Biochemist: The target is the soluble secreted antigen MPT53 from Actinomycetes, and the design is an 88-residue minibinder.

Target sequence: MPAGQTALAQLQFTAKTIDGQDFHGDSLLGKPAVLWFWAPWCPTCQGEASTVGQIAASHPEVTFVGVAGLDQVPAMREFVDRYPVKTFTQLADTDGAVWAKFGVTQQPAYAFIRPHGSIDVVAGRMPEAELTRRVTALTNQ

Starting binder: SLSDEEVIEELFEMFLEQAREDGFLDRLERRGLDEDEIREYFKEFVEETDIDWRDLPEPESEEEIYRLMLFFNEFKLYLNRIIARRRR

Predicted complex (target, then binder):
């Protein structure tokens, strides 16, 4: 598929943040971005949350968006209160529509969005060095 | 070949194994669902799902593996809606 059309199609979604604000996926068009798919009850997600938060903070040129799933908003809020990931947008995907848009069926998972439109979706635990490498690569055109 | 009932039971046991390993089963138990209740909800889910499940106990292709994972993820969403309505 053409790179621009893939990103356009997958980014055509709307969602609510965990605070109830509207979010439009197409706001990510043209930007280096990372979607992080997680569930509040998931031990692997809990174990990597601090690392995700630290890498997001050290790469302000990359837009991070969390996509919480497979639970309800109160648990999602409790998670981001416990782990240092309130510093970037967190979506409440309570009906699974955003996860489905990206073909995500396991947690954690990541979507790496390049500015020119290609998206790579990676399922599973992401070691810190690998996440850093992939995030850094999003800005190397 | 397996009957529908045998396929459903095998898929349920596979789900329990995945859910035990990823922490979802612990969540269900904390919210008051026991295995028998989960099994009955699974049977209801199987009757309602549009996902073709009969070949999934032995997935051979990448498509079948993905469809199995999707099937389990959809059941987790189903159970999450049930949990949201339960009182403790």
């Amino acid at each position: 598929m053409p790179a621009g059309q893939t990103a356009l199609a997958q980014l055509q979604f709307t969602a609510k943040t965990i605070d109830g604000q509207d979010f439009h996926g197409d706001s990510l068009l043209g930007k280096p971005a990372v979607l992080w798919f997680w569930a509040p009850w998931c031990p692997t997600c809990q174990g990597e949350a601090s690392t995700v938060g630290q890498i997001a903070a050290s790469h302000p040129e990359v837009t991070f968006v969390g996509v919480a799933g497979l639970d309800q908003v109160p648990a999602m809020r409790e998670f981001v209160d416990r782990y240092p990931v309130k510093t970037f947008t967190q979506l409440a995907d309570t009906d699974g529509a955003v996860w489905a848009k990206f073909g995500v069926t396991q947690q954690p998972a990541y979507a790496f969005i390049r500015p020119h439109g290609s998206i790579d979706v990676v399922a599973g635990r992401m070691p810190e060095a690998e996440l850093t490498r992939r995030v850094t690569a999003l800005t190397n055109q | 070949s397996l009957s529908d009932e045998e396929v459903i039971e095998e898929l349920f046991e596979m789900f329990l194994e995945q859910a035990r390993e990823d922490g979802f089963l612990d969540r269900l138990e904390r919210r008051g669902l026991d295995e028998d209740e989960i099994r009955e909800y699974f049977k209801e889910f199987v009757e309602e799902t549009d996902i073709d499940w009969r070949d999934l106990p032995e997935p051979e292709s990448e498509e079948e593996i993905y469809r199995l994972m999707l099937f389990f993820n959809e059941f987790k969403l189903y159970l999450n809606r049930i949990i949201a309505r339960r009182r403790r």

What does the site look like?

Structural biologist: It is mostly loops, presenting the hydrophobic target residues W41 and L70 alongside polar D71, Q72, T105, Q106 and Q107. Binder D22 in helix 1 and F24 and R27 in helix 2 gather around target W41, with R27 also forming a salt bridge to target D71. Binder helix 4 covers much of the rest. All structures and binding effects here are computed predictions, not experimental results.

Biochemist: Each step mutates the best binder so far, the parent. What do Y66S, M69H and K76T do?

Structural biologist: Together they are predicted to weaken binding. Along helix 4, serine largely loses the tyrosine's contact with target T105, and threonine rests on target W41 where lysine lay against target L70. Histidine keeps target Q106 and adds T105, which binder N73 releases. Shorter side chains may cover the site less well, but their effects can't be separated.

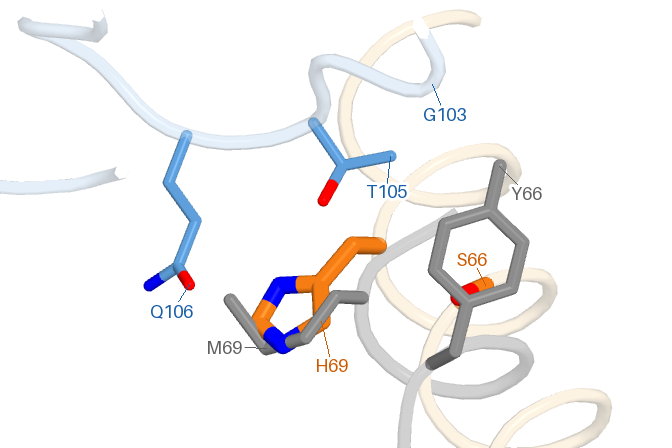
M69H and Y66S near target G103, T105 and Q106, with old side chains gray, new ones orange and target residues blue. Here and below, any dashes link polar atoms that lie close in one sampled model; the description keeps to bonds found in a majority of the models.

Biochemist: What about G23M?

Structural biologist: That variant is expected to be a much weaker binder. The loop glycine only grazes target W41 and P43, and with methionine no reliable binding arrangement emerges. The turn may need backbone angles that glycine adopts most easily.

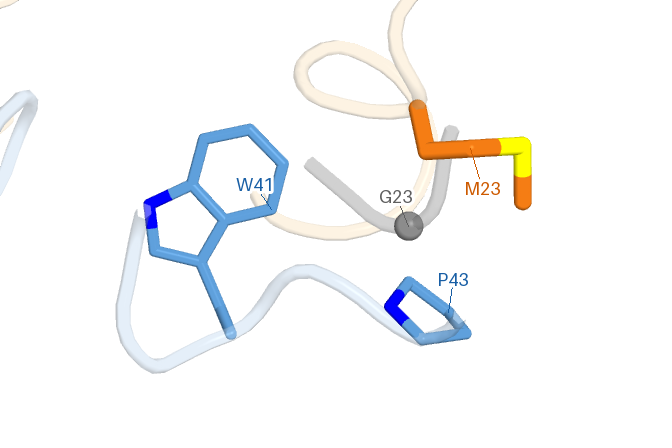
G23M beside target W41 and P43.

Biochemist: And next door, D22Q?

Structural biologist: It is predicted to weaken binding greatly. The aspartate lies against target W41 and hydrogen-bonds to target Q107, whereas glutamine hardly meets either. Binder N73 also leaves target T105. The longer, neutral side chain apparently fits this spot poorly.

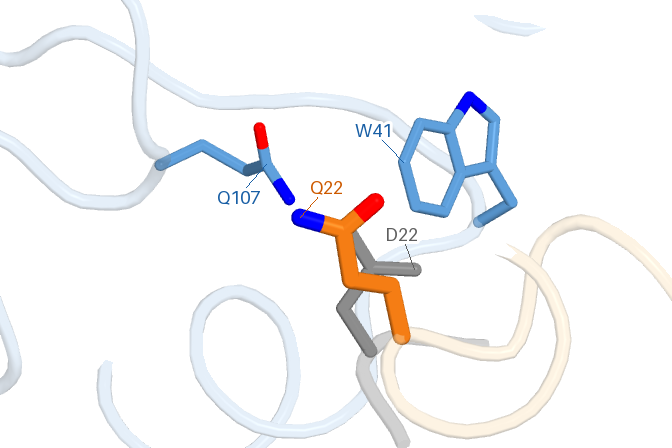
D22Q with target W41 and Q107.

Biochemist: How do D22N, Y66R and M69Q fare?

Structural biologist: The result is expected to be a far weaker binder. Asparagine stays on target W41 without the hydrogen bond to target Q107, and arginine only brushes target T105. Glutamine gains a hydrogen bond to target Q106, but binder N73 and K76 lose their packing. Aspartate's charge may matter, though this step doesn't isolate it.

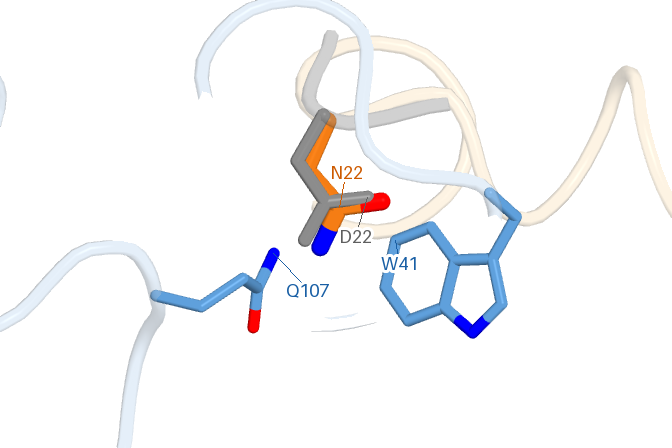
D22N alongside target W41 and Q107.

Biochemist: What happens with N80V?

Structural biologist: This mutation is predicted to strengthen binding, so the variant becomes the parent. The helix 4 asparagine merely skims target L70, D71 and Q72, while valine settles against D71, although binder N73 loses its packing against target T105. A compact nonpolar side chain probably fits this edge more snugly.

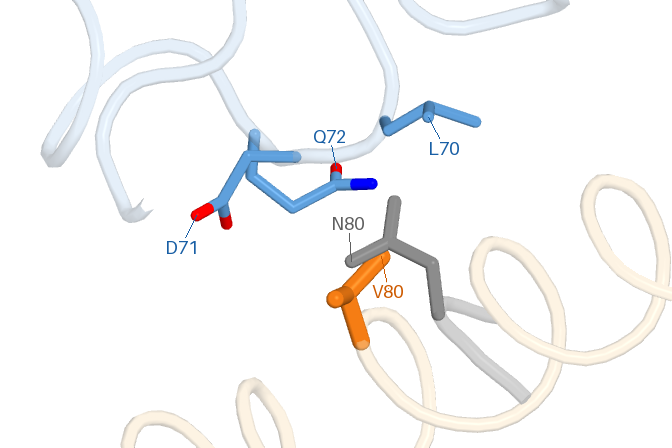
N80V near target L70, D71 and Q72.

Biochemist: And L77V, a helical turn away?

Structural biologist: It is expected to give a weaker binder. Leucine reaches target L70, but valine scarcely touches that residue or target T94 and D95. Binder N73 and A84 gain contacts, while binder K76 leaves target W41. The shorter reach plausibly costs useful hydrophobic packing.

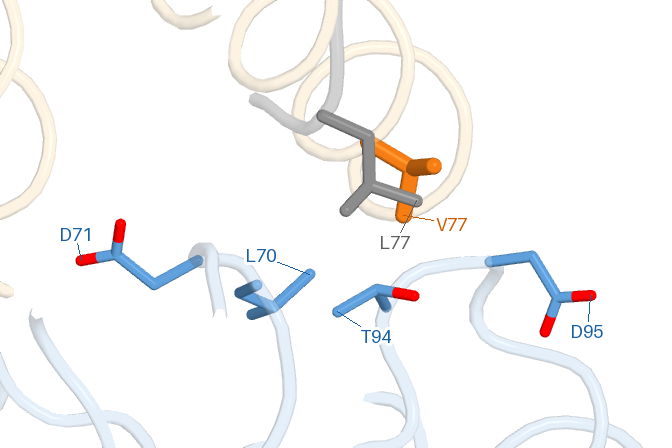
L77V among target L70, D71, T94 and D95.

Biochemist: What comes of Y66W, K76E and A84M?

Structural biologist: They are predicted to weaken binding sharply. In the parent, Y66 lies on target G103 and T105, K76 spans target W41 and L70, and A84 grazes target Q72. The variant can't be placed with confidence, so blaming added bulk or reversed charge would be a guess.

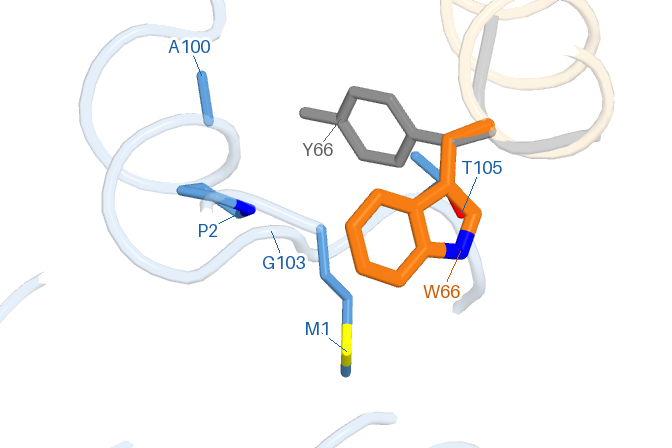
Y66W overlaid on the parent's pose, with target M1, P2, A100, G103 and T105.

Biochemist: What does F24L do?

Structural biologist: It is expected to make a much weaker binder. Leucine still meets target W41 from helix 2, though binder K76 loses target L70. The contacts explain little of so large an effect; perhaps a flat aromatic ring suits the tryptophan better than a branched chain.

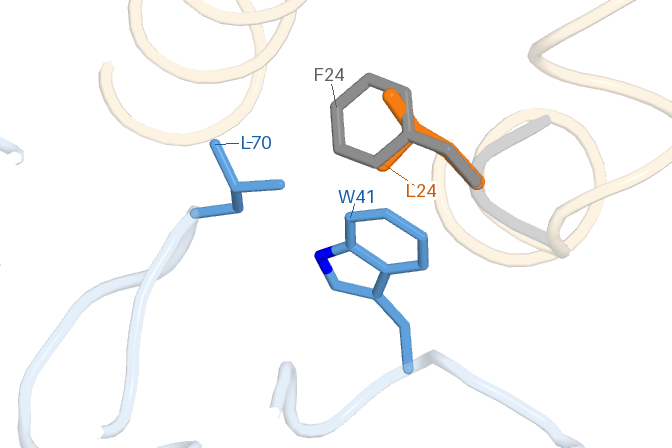
F24L beside target W41 and L70.

Biochemist: How about D22F, M69S and V80A?

Structural biologist: This set is predicted to weaken binding severely, and no dependable complex emerges. In the parent, D22 contacts target W41, M69 target T105 and Q106, and V80 target D71. Replacing a small acid with a large ring while trimming the other side chains could disturb the whole face.

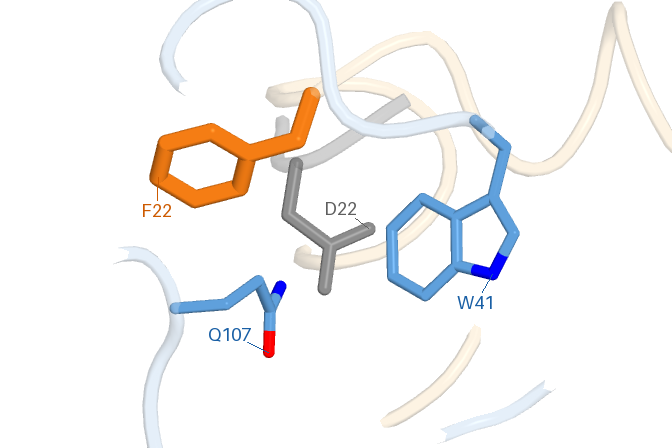
D22F superimposed on the parent's pose, near target W41 and Q107.

Biochemist: And G23V, F24I and V80L?

Structural biologist: A far weaker binder is expected, with no trustworthy placement. The loop glycine and the ring against target W41 both go, and each position has already proved sensitive alone. That leaves the effect of leucine near target D71 unknown.

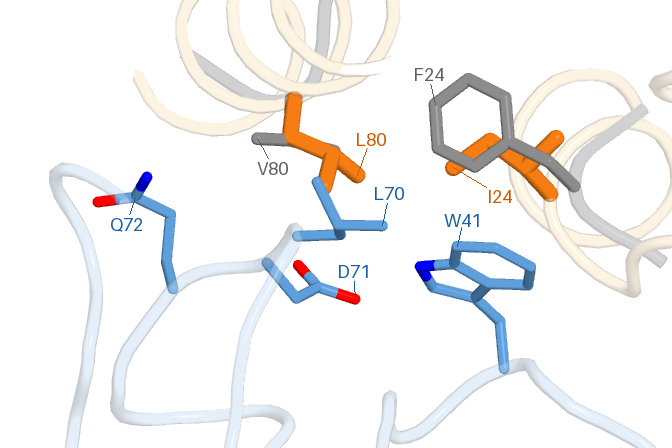
V80L and F24I laid onto the parent's pose, with target W41, L70, D71 and Q72.

Biochemist: What about P57G?

Structural biologist: Predicted binding is about unchanged, and the parent stays. Neither proline nor glycine in this loop makes lasting contact with the target, which may explain the tolerance. Binder L70 gains packing against target T105, without evident benefit.

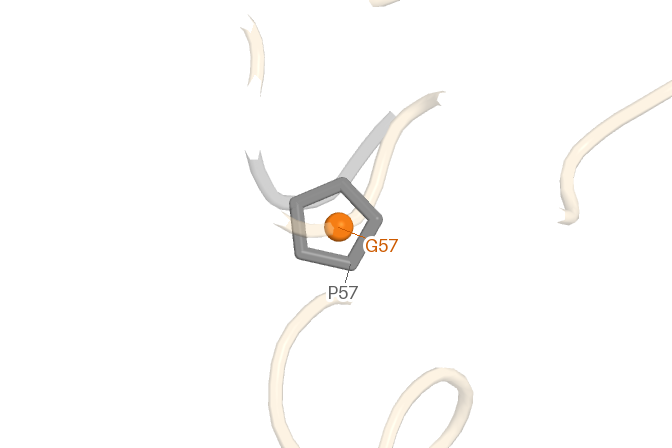
P57G, with no target residue close enough to draw.

Biochemist: What follows from N73S, K76E and L77S?

Structural biologist: They are predicted to weaken binding greatly. Each original side chain touches target L70, and binder N73 also hydrogen-bonds to the backbone of target T105. The variant's position is uncertain, but small polar or acidic replacements would probably cover that leucine poorly.

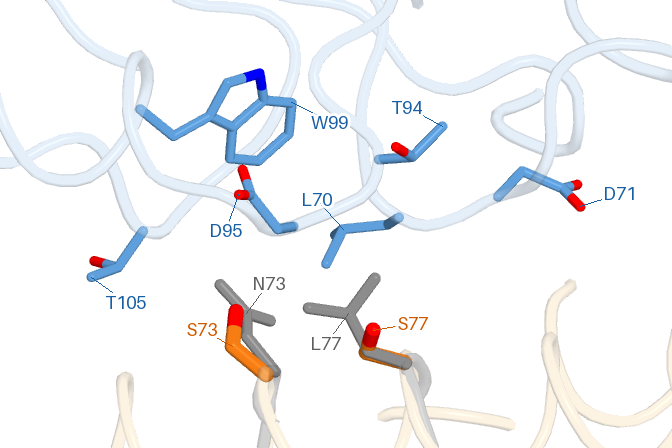
N73S and L77S overlaid on the parent's pose, among target L70, D71, T94, D95, W99 and T105.

Biochemist: And G23I, N73F and K76M?

Structural biologist: This variant is expected to be a much weaker binder. Isoleucine reaches target P43, phenylalanine adds target W99 but gives up the backbone hydrogen bond, and methionine keeps lysine's partners. Binder L77 and A84 gain contacts too, yet binder D22 comes off target W41. Losing the glycine may distort the loop enough to outweigh the extra packing.

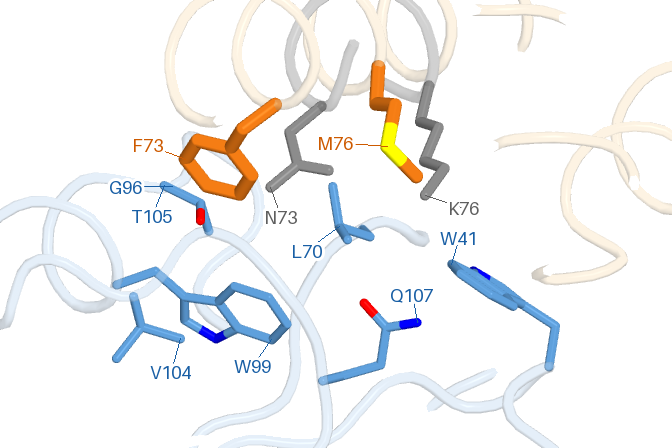
N73F and K76M with surrounding target residues, including W41, L70, W99 and T105.

Biochemist: Where do M69Y, L70T and V80H lead?

Structural biologist: They are predicted to weaken binding substantially. The parent's M69 rests on target T105 and Q106, its L70 skims target T105, and its V80 meets target D71. The new rings might crowd the interface, but there is no credible bound structure to show it.

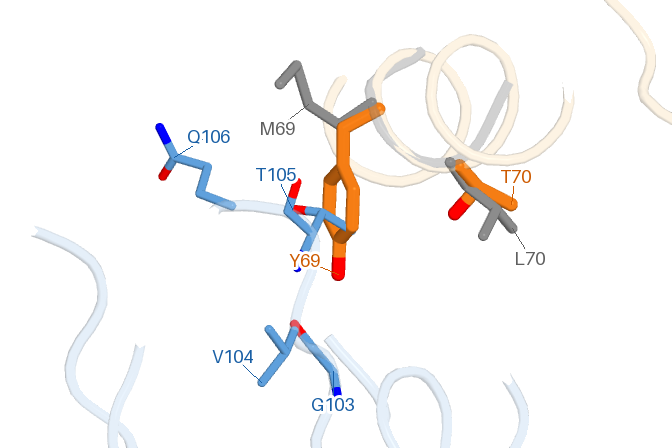
Binder M69Y and L70T placed on the parent's pose, near target G103, V104, T105 and Q106.

Biochemist: What of G23R, Y66Q and R81Y?

Structural biologist: They are expected to produce a far weaker binder, whose placement is unresolved. The tyrosine on target G103 and T105 goes, as does an arginine lightly touching target Q72, T94 and D95. Replacing the glycine is again a suspect, though it isn't isolated here.

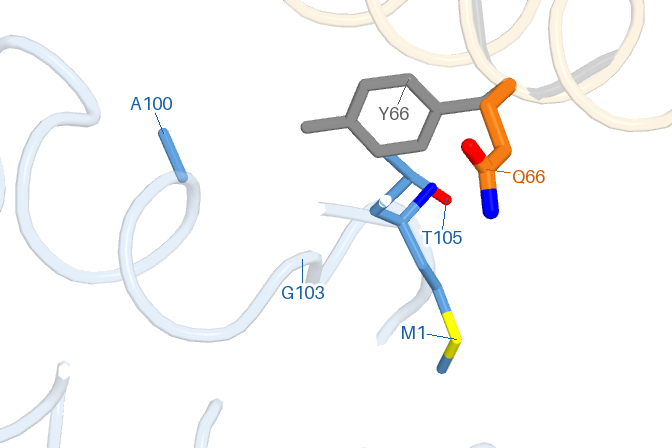
Y66Q superimposed on the parent's pose, with target M1, A100, G103 and T105.

Biochemist: And Y66H alone?

Structural biologist: It is predicted to leave binding much the same and isn't carried forward. Histidine covers target G103 and T105 as tyrosine does, and binder L70 gains contact with that threonine. A smaller flat ring seems sufficient for this surface.

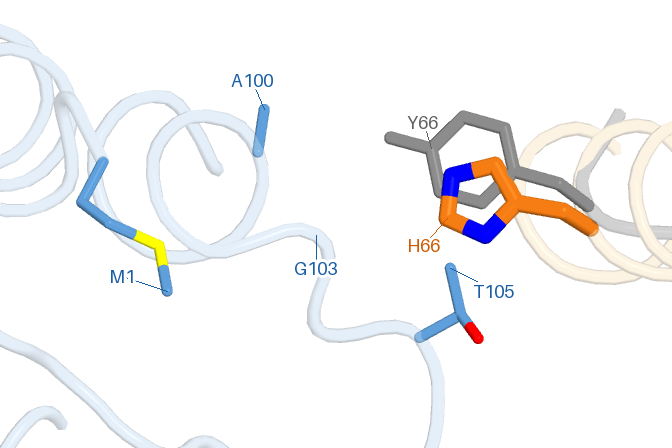
Y66H beside target M1, A100, G103 and T105.

Biochemist: How do L70F, R81K and I82T fare?

Structural biologist: The variant is expected to be a stronger binder and becomes the parent. Before and after, binder position 70 only brushes target T105, position 81 skims target Q72, T94 and D95, and position 82 has no persistent target contact. The contacts don't explain the gain, and none of these helix 4 mutations can be credited individually.

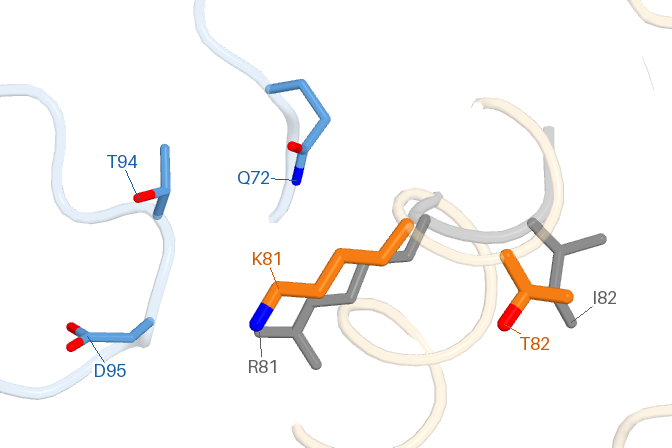
R81K and I82T with target Q72, T94 and D95.

Biochemist: What about M69K, N73F and L77V?

Structural biologist: Binding is predicted to stay about level, so the parent remains. Lysine keeps methionine's contact with target T105, phenylalanine trades the backbone hydrogen bond for packing against target G96 and W99, and valine meets target D95 instead of target L70. Binder F70, V80 and K81 gain contacts, while binder D22 loses its hydrogen bond to target Q107. The added packing may offset the cost L77V carries alone.

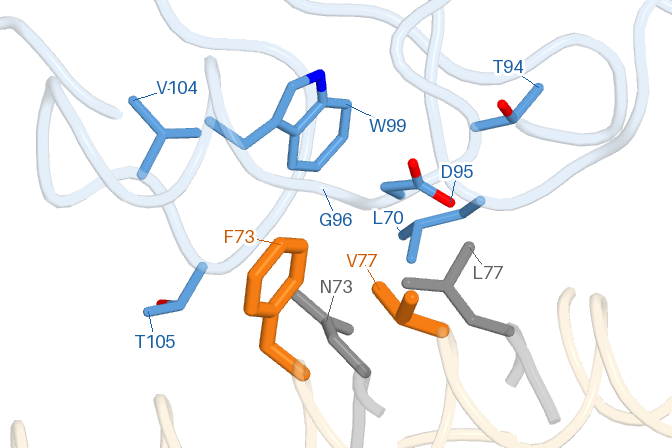
N73F and L77V among target residues including L70, D95, G96, W99 and T105.

Biochemist: And N73F by itself?

Structural biologist: It is expected to bind about as well as the parent and isn't kept. The ring lies across target L70, G96, W99 and T105, and binder F70 and L77 gain contacts. Broader packing seems to balance the lost hydrogen bond to the backbone of target T105. This also suggests that N73F isn't the main liability when combined with G23I and K76M, although that step has a different parent.

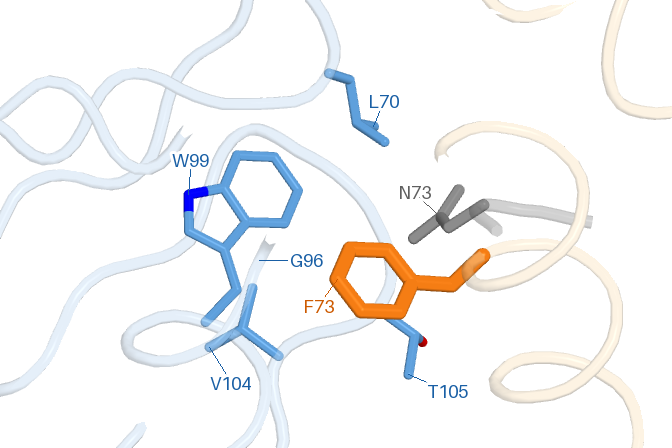
N73F with target L70, G96, W99, V104 and T105.

Biochemist: Which design comes out best overall?

Structural biologist: The one carrying N80V together with L70F, R81K and I82T. It is expected to be a much stronger binder than the starting design, and its interface is predicted with confidence.

Final binder: SLSDEEVIEELFEMFLEQAREDGFLDRLERRGLDEDEIREYFKEFVEETDIDWRDLPEPESEEEIYRLMFFFNEFKLYLVKTIARRRR

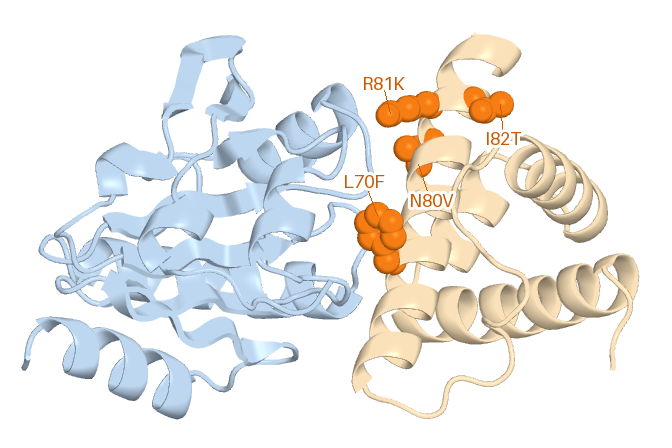
The whole final complex, with the target pale blue, the binder pale orange and side chains that differ from the start as orange spheres.

Biochemist: So what does this target want from a binder?

Structural biologist: The predictions favor a closely fitted cluster around target W41. On the binder, that means a short acid at 22 that can hydrogen-bond to target Q107, glycine at 23 and phenylalanine at 24. Binder R27 adds its salt bridge to target D71, though no step tests it.

Along binder helix 4, they favor covering target L70 with the long side chains of K76 and L77, and placing a compact valine at 80 against target D71 and Q72. Binder position 73 accepts either hydrogen-bonding asparagine or broadly packing phenylalanine. Tyrosine or histidine at 66 suits target G103 and T105, with a long side chain such as methionine nearby at 69. Binder F70, K81 and T82 are supported only as a group.

The predictions argue against replacing the loop glycine, swapping the aspartate for glutamine, removing the ring at 24 or shortening L77 alone. Glutamate at 76 is suspect too, though it appears only in combinations. Extra contacts don't guarantee stronger predicted binding, especially when the fit around target W41 is disturbed.